Scientist: The target is UDP-N-acetylglucosamine kinase from Actinomycetes: MIDPVEVERYRLSEAENQRIFRERIVPDLLEGRTPQETPTVVFLVGQPGAGKSKVTEMVATALNRHGGFADIDSDLYKPYHPTYDALMAQDDTLMAAYTRADGRAWMAQAEEYVRSYGLHAIIQETSQNAQAVEDKMRAYRQSGARIEGLFMGVPKALSDQGIVNRYFEQLADRG

The starting minibinder is: MRRPRRRVYVVRPGPLDPEAERIVDEAEEEVRRAGDLLQQIKVLLDFQDRMAEKGDAPAAFPFEFEDE

A model of the two together, with the target as the first chain:
Amino acid sequence: MIDPVEVERYRLSEAENQRIFRERIVPDLLEGRTPQETPTVVFLVGQPGAGKSKVTEMVATALNRHGGFADIDSDLYKPYHPTYDALMAQDDTLMAAYTRADGRAWMAQAEEYVRSYGLHAIIQETSQNAQAVEDKMRAYRQSGARIEGLFMGVPKALSDQGIVNRYFEQLADRG
Amino acid sequence: MRRPRRRVYVVRPGPLDPEAERIVDEAEEEVRRAGDLLQQIKVLLDFQDRMAEKGDAPAAFPFEFEDE
């Protein structure tokens, strides 16, 4: 059972959260990508699955031909929580609950970084709330990005086999 | 220049079965009729649910934000 008092106890202060973002997440995951005049932001919309799936790999390959991309995936940020390893060793359900608030804060900071620097990005969108998806797409559009979506109709990770890659080739040629 | 209509692609080789093709055709028509971005997103989230319930072949609907 998830205890709200315990969840709050693991929540980092705002200053600590921002420091980890600036000092670790930015250098590890966001720096080194080339700013773009018209960045392409690809929303991969679907259930959480195998994470960096075959679809992410295919989109990443296309964007890496054109200056790199920021991978906006909360699963990449959770391990930066200081208690992540200890919580995973005890109970991975507790890990998710206790790191959720800080992971969301890092996600928002990474998205703002992407918008302010004009980077290509892949957004792992797991929301089933259409208004939330629209709000995020509009924020990127207002910052000058071209928005692509890939709405996946299977909750599990996509298969390696038989991918007809016409859409991804068209996406890559626009970069 | 306006791009051709997007086509759904299938993760596995082979054609979709008729029910899956109907779901795709309905989603394409509904996206075309949608009056705004919010409605387009609602249609596509529903597409995800319907294809997930269908189950047999993974499929993806490509979407591009278009200015009105």

Where do they meet?

Colleague: The binder's second helix lies against target Ala130, Val133, Glu134 and Phe151. Binder residues 59 to 65 form backbone hydrogen bonds along the target's edge from Ile147 to Gly153, and an early loop reaches target Leu158 and Tyr167. All structures and outcomes here are computed, with no affinity measured. Below, residues numbered above 68 are the target's; the rest are the binder's unless marked.

Scientist: What does p.Pro13Phe + p.Ala60Ile + p.Phe63Leu do?

Colleague: It is predicted to be very helpful and becomes the template. Residue 13 trades Gly162 for Val164. Ile60 nestles against Leu150, Met152 and Phe168, where alanine made only glancing contact. Leu63 loses Met137 but keeps Phe151 and the backbone bond to Gly149. Better hydrophobic burial is plausible, though no mutation is isolated.

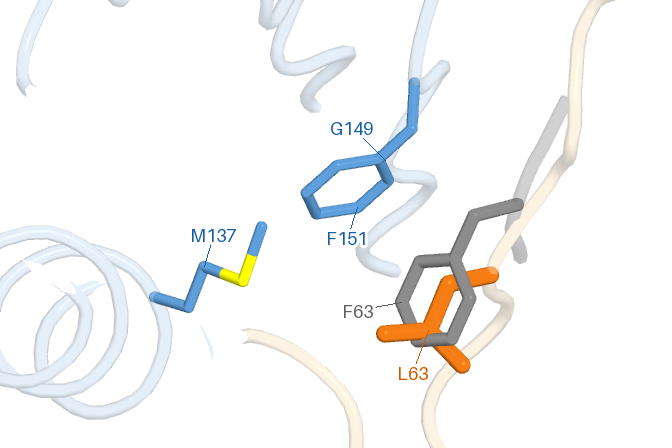
p.Phe63Leu near Met137, Gly149 and Phe151, with the old side chain gray, the new orange and target residues blue. Throughout, dashed lines are the polar contacts of just the one model drawn; the text counts only contacts that most of the models share.

Scientist: And p.Gln48Tyr + p.Gly55Tyr + p.Ala57Tyr on that template?

Colleague: The round is predicted to be very harmful, with no reliable binding arrangement. Gln48 hydrogen-bonds to the backbone of target Val45 and Met152, which a bulky tyrosine may be unable to reproduce. The other tyrosines replace small loop residues near Pro155.

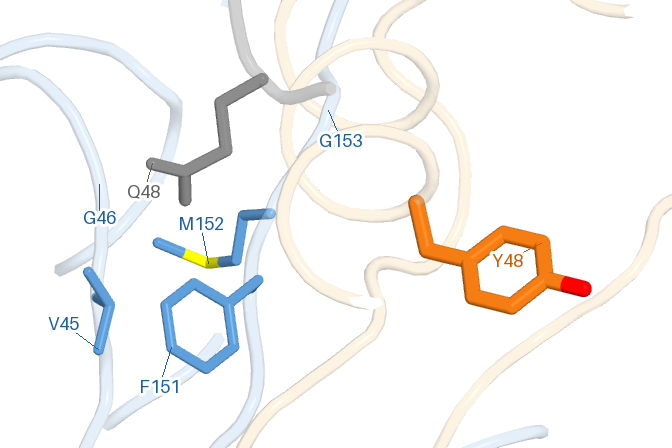
p.Gln48Tyr overlaid on the template's pose, near target Val45, Phe151 and Met152.

Scientist: What about p.Leu37Arg + p.Gln48Leu?

Colleague: That pair is predicted to be strongly harmful. Leu48 keeps glutamine's packing partners, but its hydrocarbon side chain cannot make the hydrogen bonds, suggesting that filling the space is insufficient. Arg37 also only grazes Glu134, which leucine rested against.

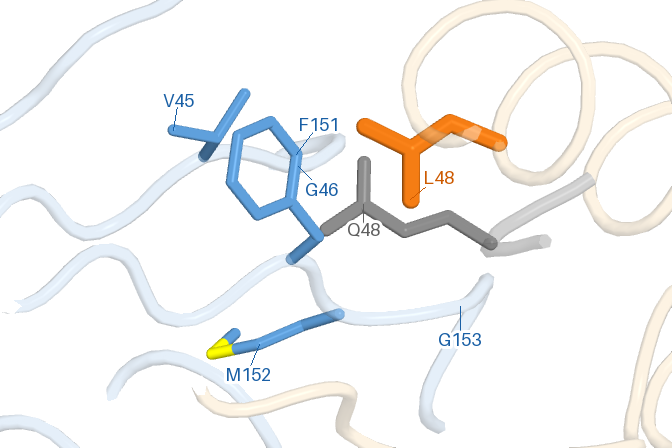
p.Gln48Leu beside target Val45, Phe151 and Met152.

Scientist: How does p.Phe47Leu + p.Ala57Ser + p.Glu66Tyr fare?

Colleague: It is predicted to be very harmful. Leu47 loses the ring's contact with Gly153, while Ser57 and Tyr66 merely brush the target. The binder shifts, taking Gln48 off target Val45 and Met51 off Gly153, so Phe47 may help seat the helix.

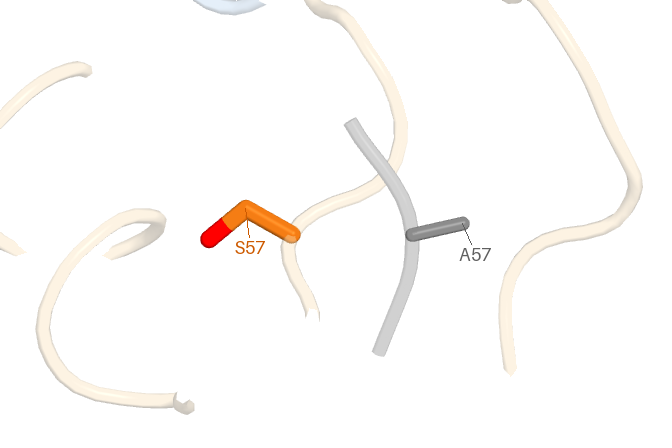
p.Ala57Ser, with the old binder overlaid on the new pose and no target residue close enough to draw.

Scientist: Next is p.Ala52Gly + p.Ala59Gly + p.Phe61Trp.

Colleague: This is predicted to be severely harmful, and the binder's placement becomes uncertain. The original residues bond through their backbones to Lys156, Gly153 and Phe151, respectively. Glycines could make those bonds too, but their flexibility may loosen the helix and strand.

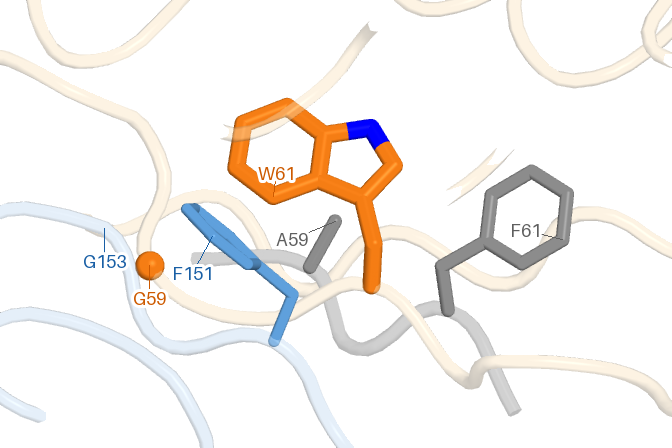
p.Phe61Trp + p.Ala59Gly near Phe151 and Gly153.

Scientist: What happens with p.Leu38Phe + p.Ala52Phe + p.Ala57Ile?

Colleague: The combination is predicted to be very harmful; no dependable complex emerges. Leu38 lies against Ala130, Gln131 and Glu134, and the alanines sit near the target's Pro155 and Lys156. All three side chains grow, so crowding is possible.

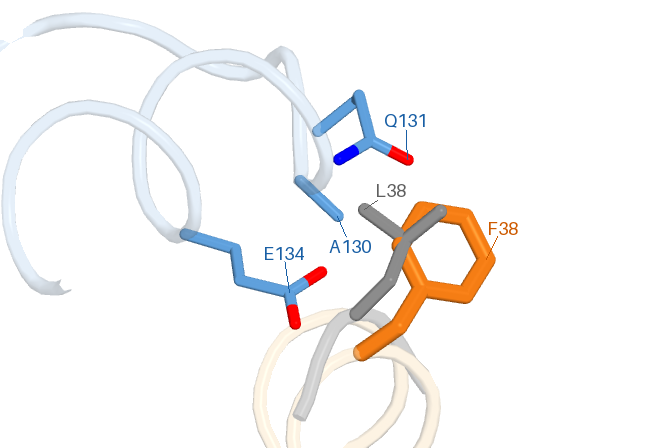
p.Leu38Phe beside Ala130, Gln131 and Glu134.

Scientist: And p.Ile41Asn + p.Ala57Lys + p.Glu64Asp?

Colleague: Together they are predicted to be strongly harmful, leaving the docking unresolved. Ile41 covers a largely nonpolar patch around Ala130, Val133 and Phe151, where a polar amide would probably be costly to bury. The other two positions had only slight contact.

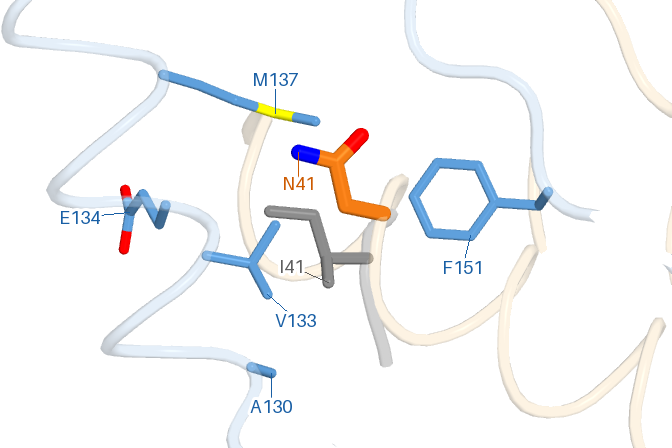
p.Ile41Asn overlaid on the template's pose, near Ala130, Val133 and Phe151.

Scientist: What of p.Gly55Ser + p.Leu63Arg?

Colleague: It is predicted to be very harmful, with no trustworthy pose. Arginine brings a charge where Leu63 meets the ring of Phe151, a likely mismatch. Serine might also restrict a loop conformation that glycine allows.

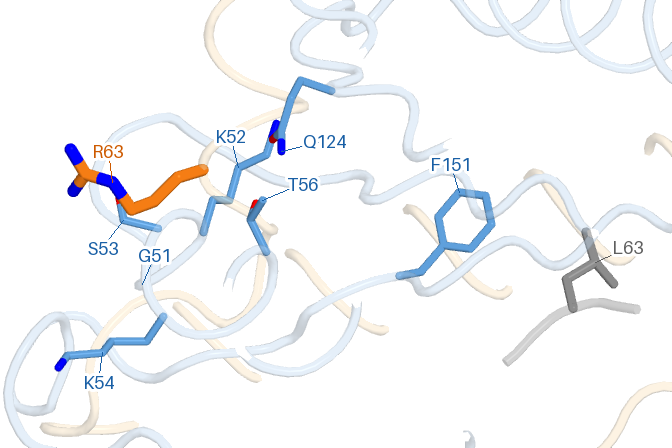
p.Leu63Arg overlaid on the template's pose, near target Lys52, Lys54, Gln124 and Phe151.

Scientist: How about p.Lys42Leu + p.Leu44Phe + p.Glu66Arg?

Colleague: This set is predicted to be highly harmful, and the binder finds no convincing position. In the template, Lys42 touches Ala130 and Leu44 touches Phe151, while Glu66 has no lasting partner. The helix mutations may disturb that fit.

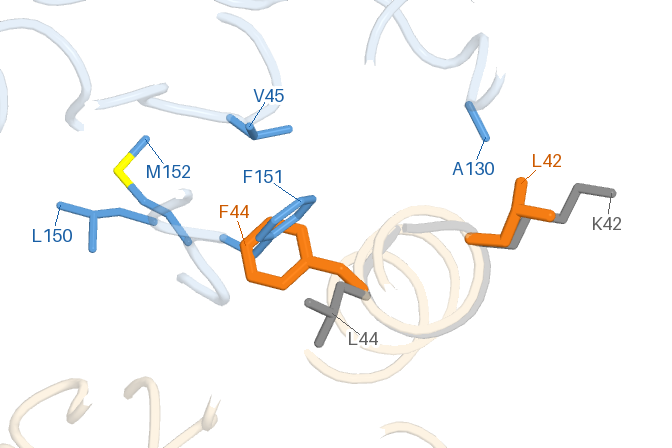
p.Leu44Phe + p.Lys42Leu overlaid on the template's pose, near Ala130 and Phe151.

Scientist: What comes of p.Asp56Glu + p.Ala59Leu?

Colleague: The pair is predicted to be very harmful. Yet Leu59 retains the backbone bond to Gly153, Glu56 stays peripheral, and Phe13 and Pro58 gain partners. The contacts don't explain the decline.

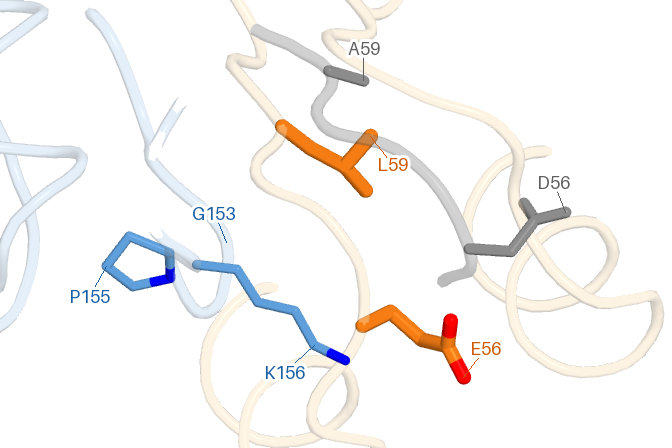
p.Ala59Leu + p.Asp56Glu near Gly153, Pro155 and Lys156.

Scientist: And p.Lys42Arg + p.Leu44Met?

Colleague: These are predicted to be strongly harmful, despite their conservative chemistry. Arg42 still meets Ala130, Met44 still meets Phe151, and Arg7 and Tyr9 gain hydrogen bonds. Arg7 also approaches the like-charged Arg174, but the cause is unclear.

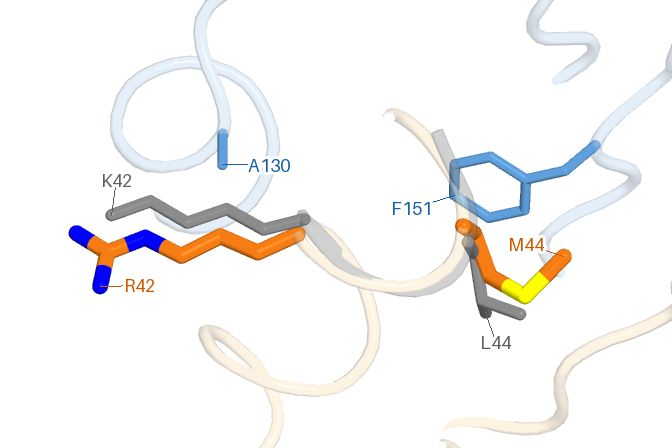
p.Lys42Arg + p.Leu44Met beside Ala130 and Phe151.

Scientist: What does p.Met51Leu + p.Leu63Phe + p.Phe65Leu give?

Colleague: It is predicted to be very harmful, without a credible docked structure. Phe63 was accommodated in the starting design, so suspicion falls more on the others. Leucine may replace neither Met51's reach to Gly153 nor Phe65's broad contact with Met137, Arg141 and Ile147.

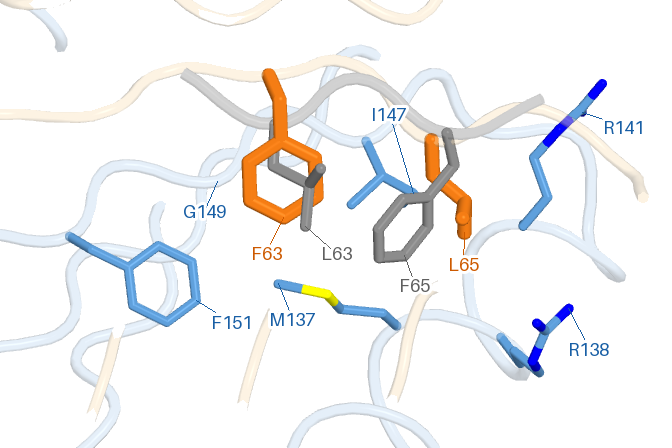
p.Leu63Phe + p.Phe65Leu near Met137, Arg141, Ile147 and Phe151.

Scientist: Now p.Leu44Tyr + p.Glu68Gly?

Colleague: The round is predicted to be severely harmful, and the binding mode is uncertain. Glycine cannot keep Glu68's salt bridge to Arg138, and tyrosine puts a larger, more polar group where leucine met Phe151. Either could matter.

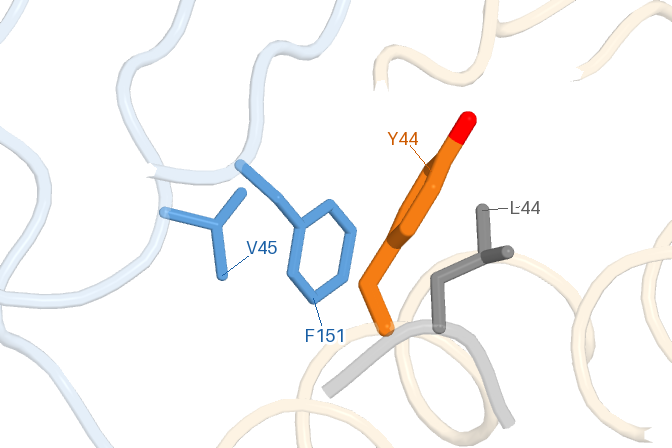
p.Leu44Tyr near target Val45 and Phe151.

Scientist: How does p.Leu44Val + p.Leu45Phe turn out?

Colleague: It is predicted to be very harmful. Val44 keeps Phe151, and Phe45 extends leucine's contacts to target Val45, Asn129 and Val133. However, Gln48 loses its packing against target Val45 and Phe151, and Met51 leaves Gly153. The ring may gain contacts at its neighbors' expense.

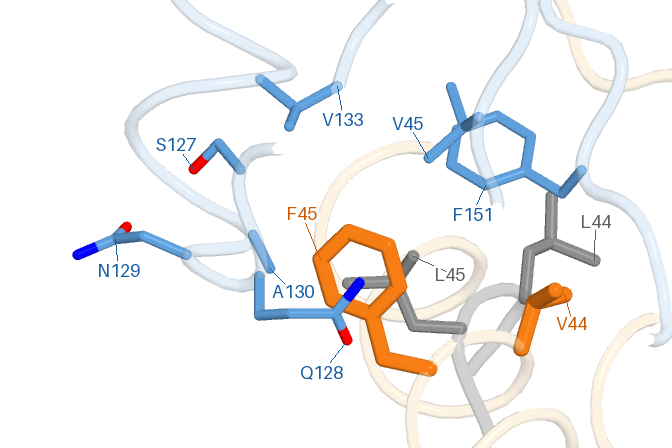
p.Leu45Phe + p.Leu44Val near target Val45, Gln128, Ala130, Val133 and Phe151.

Scientist: And p.Pro15Glu + p.Leu37Asn?

Colleague: This pair is predicted to be helpful and joins the template. Residue 15 has no stable target contact before or after, and Asn37 only skims Glu134 and Arg138, a charged rim that may suit a small polar residue. Elsewhere, Phe13 gains Phe168 and Leu171, and Ala57 gains Tyr167, so the benefit could be indirect.

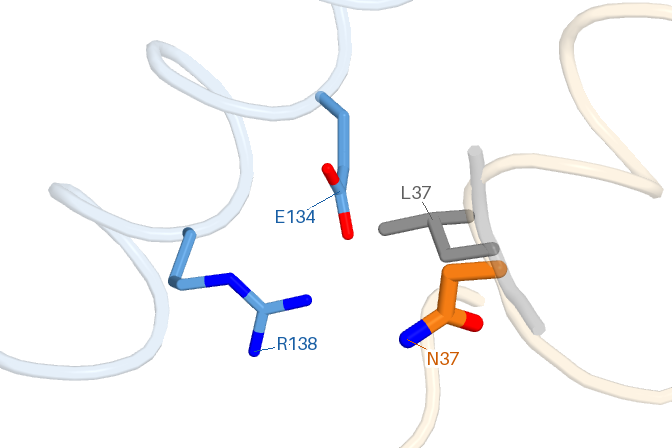
p.Leu37Asn beside Glu134 and Arg138.

Scientist: On the updated template, what about p.Phe13Leu + p.Phe61Asn + p.Glu68Phe?

Colleague: That is predicted to be very harmful. Leu13 loses the ring's hydrophobic surroundings: target Met58, Tyr167, Phe168 and Leu171. Asn61 keeps its backbone bond. Phe68 spreads over the helix bearing Met137 but gives up the Arg138 salt bridge, and the added packing apparently cannot compensate.

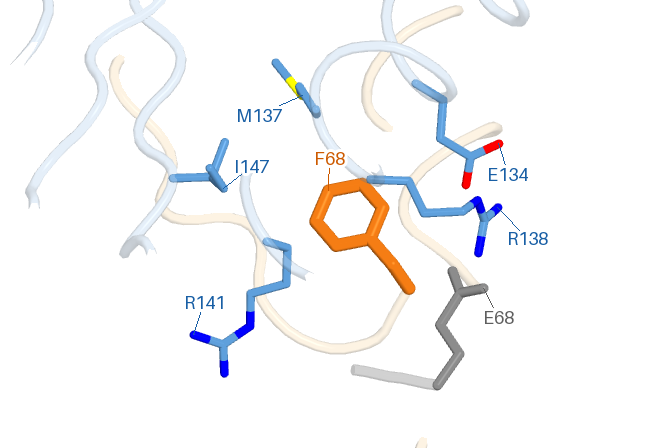
p.Glu68Phe near Glu134, Met137, Arg138 and Arg141, with the old binder overlaid on the new pose.

Scientist: What follows from p.Arg12Ala + p.Leu38Phe + p.Leu44Ala?

Colleague: The trio is predicted to be strongly harmful. Positions 38 and 44 keep their partners, and residue 12 loses only a faint touch on Leu171. But the binder moves, and Phe13 leaves Tyr167, Phe168 and Leu171, which may account for the loss.

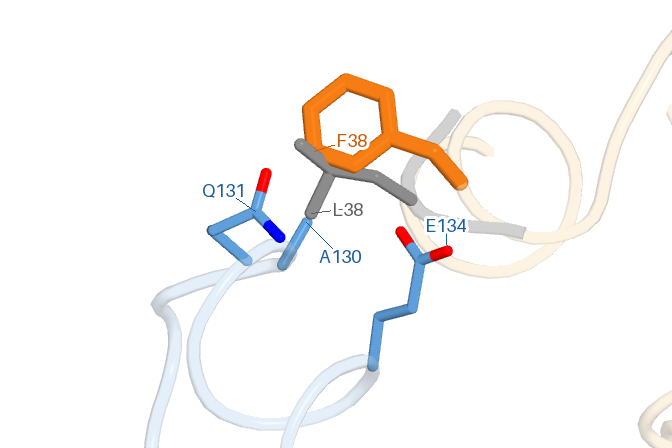
p.Leu38Phe near Ala130, Gln131 and Glu134.

Scientist: And p.Ala57Leu + p.Phe61Leu + p.Asp67Glu?

Colleague: It is predicted to be harmful, though less severely. Leu61 keeps the backbone bond and Glu67 the Arg141 salt bridge. Leu57 loses alanine's contact with Tyr167, Pro58 leaves Tyr167 and Phe168, and Glu64 loses its Arg146 salt bridge. The larger residue may unseat the loop.

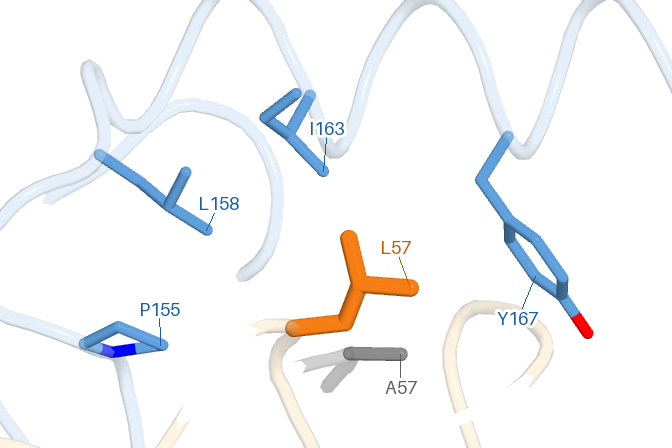
p.Ala57Leu near Pro155, Leu158, Ile163 and Tyr167.

Scientist: Which design comes out best?

Colleague: The template carrying p.Pro13Phe + p.Pro15Glu + p.Leu37Asn + p.Ala60Ile + p.Phe63Leu, predicted to be far better than the start, with a confidently modelled interface: MRRPRRRVYVVRFGELDPEAERIVDEAEEEVRRAGDNLQQIKVLLDFQDRMAEKGDAPAIFPLEFEDE

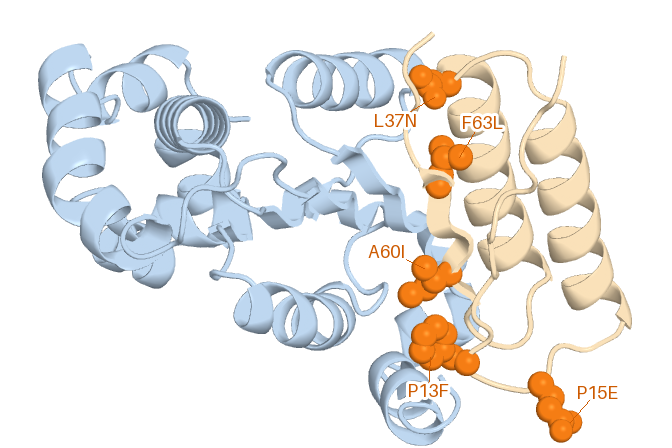
The final complex, with the target pale blue, the binder pale orange and side chains that differ from the start as orange spheres.

Scientist: What does this target want from a binder?

Colleague: The predictions favor backbone pairing through binder positions 59, 61, 63 and 65, with hydrophobic Ile60 and Leu63 along the strand and aromatic Phe13 and Phe65 on either side. On the helix, they favor aliphatic Leu38, Ile41, Leu44 and Leu45, with Phe47 and Met51 against Gly153 and Gln48's amide bonding to the target backbone. Acidic residues at 64, 67 and 68 complement Arg146, Arg141 and Arg138, and position 37 can be polar.

They disfavor losing Gln48's hydrogen bonds, placing polar or charged groups at 41 or 63, enlarging Ala57 and reshaping the helix's contact face. Because the mutations come in groups, each single-position preference remains an inference.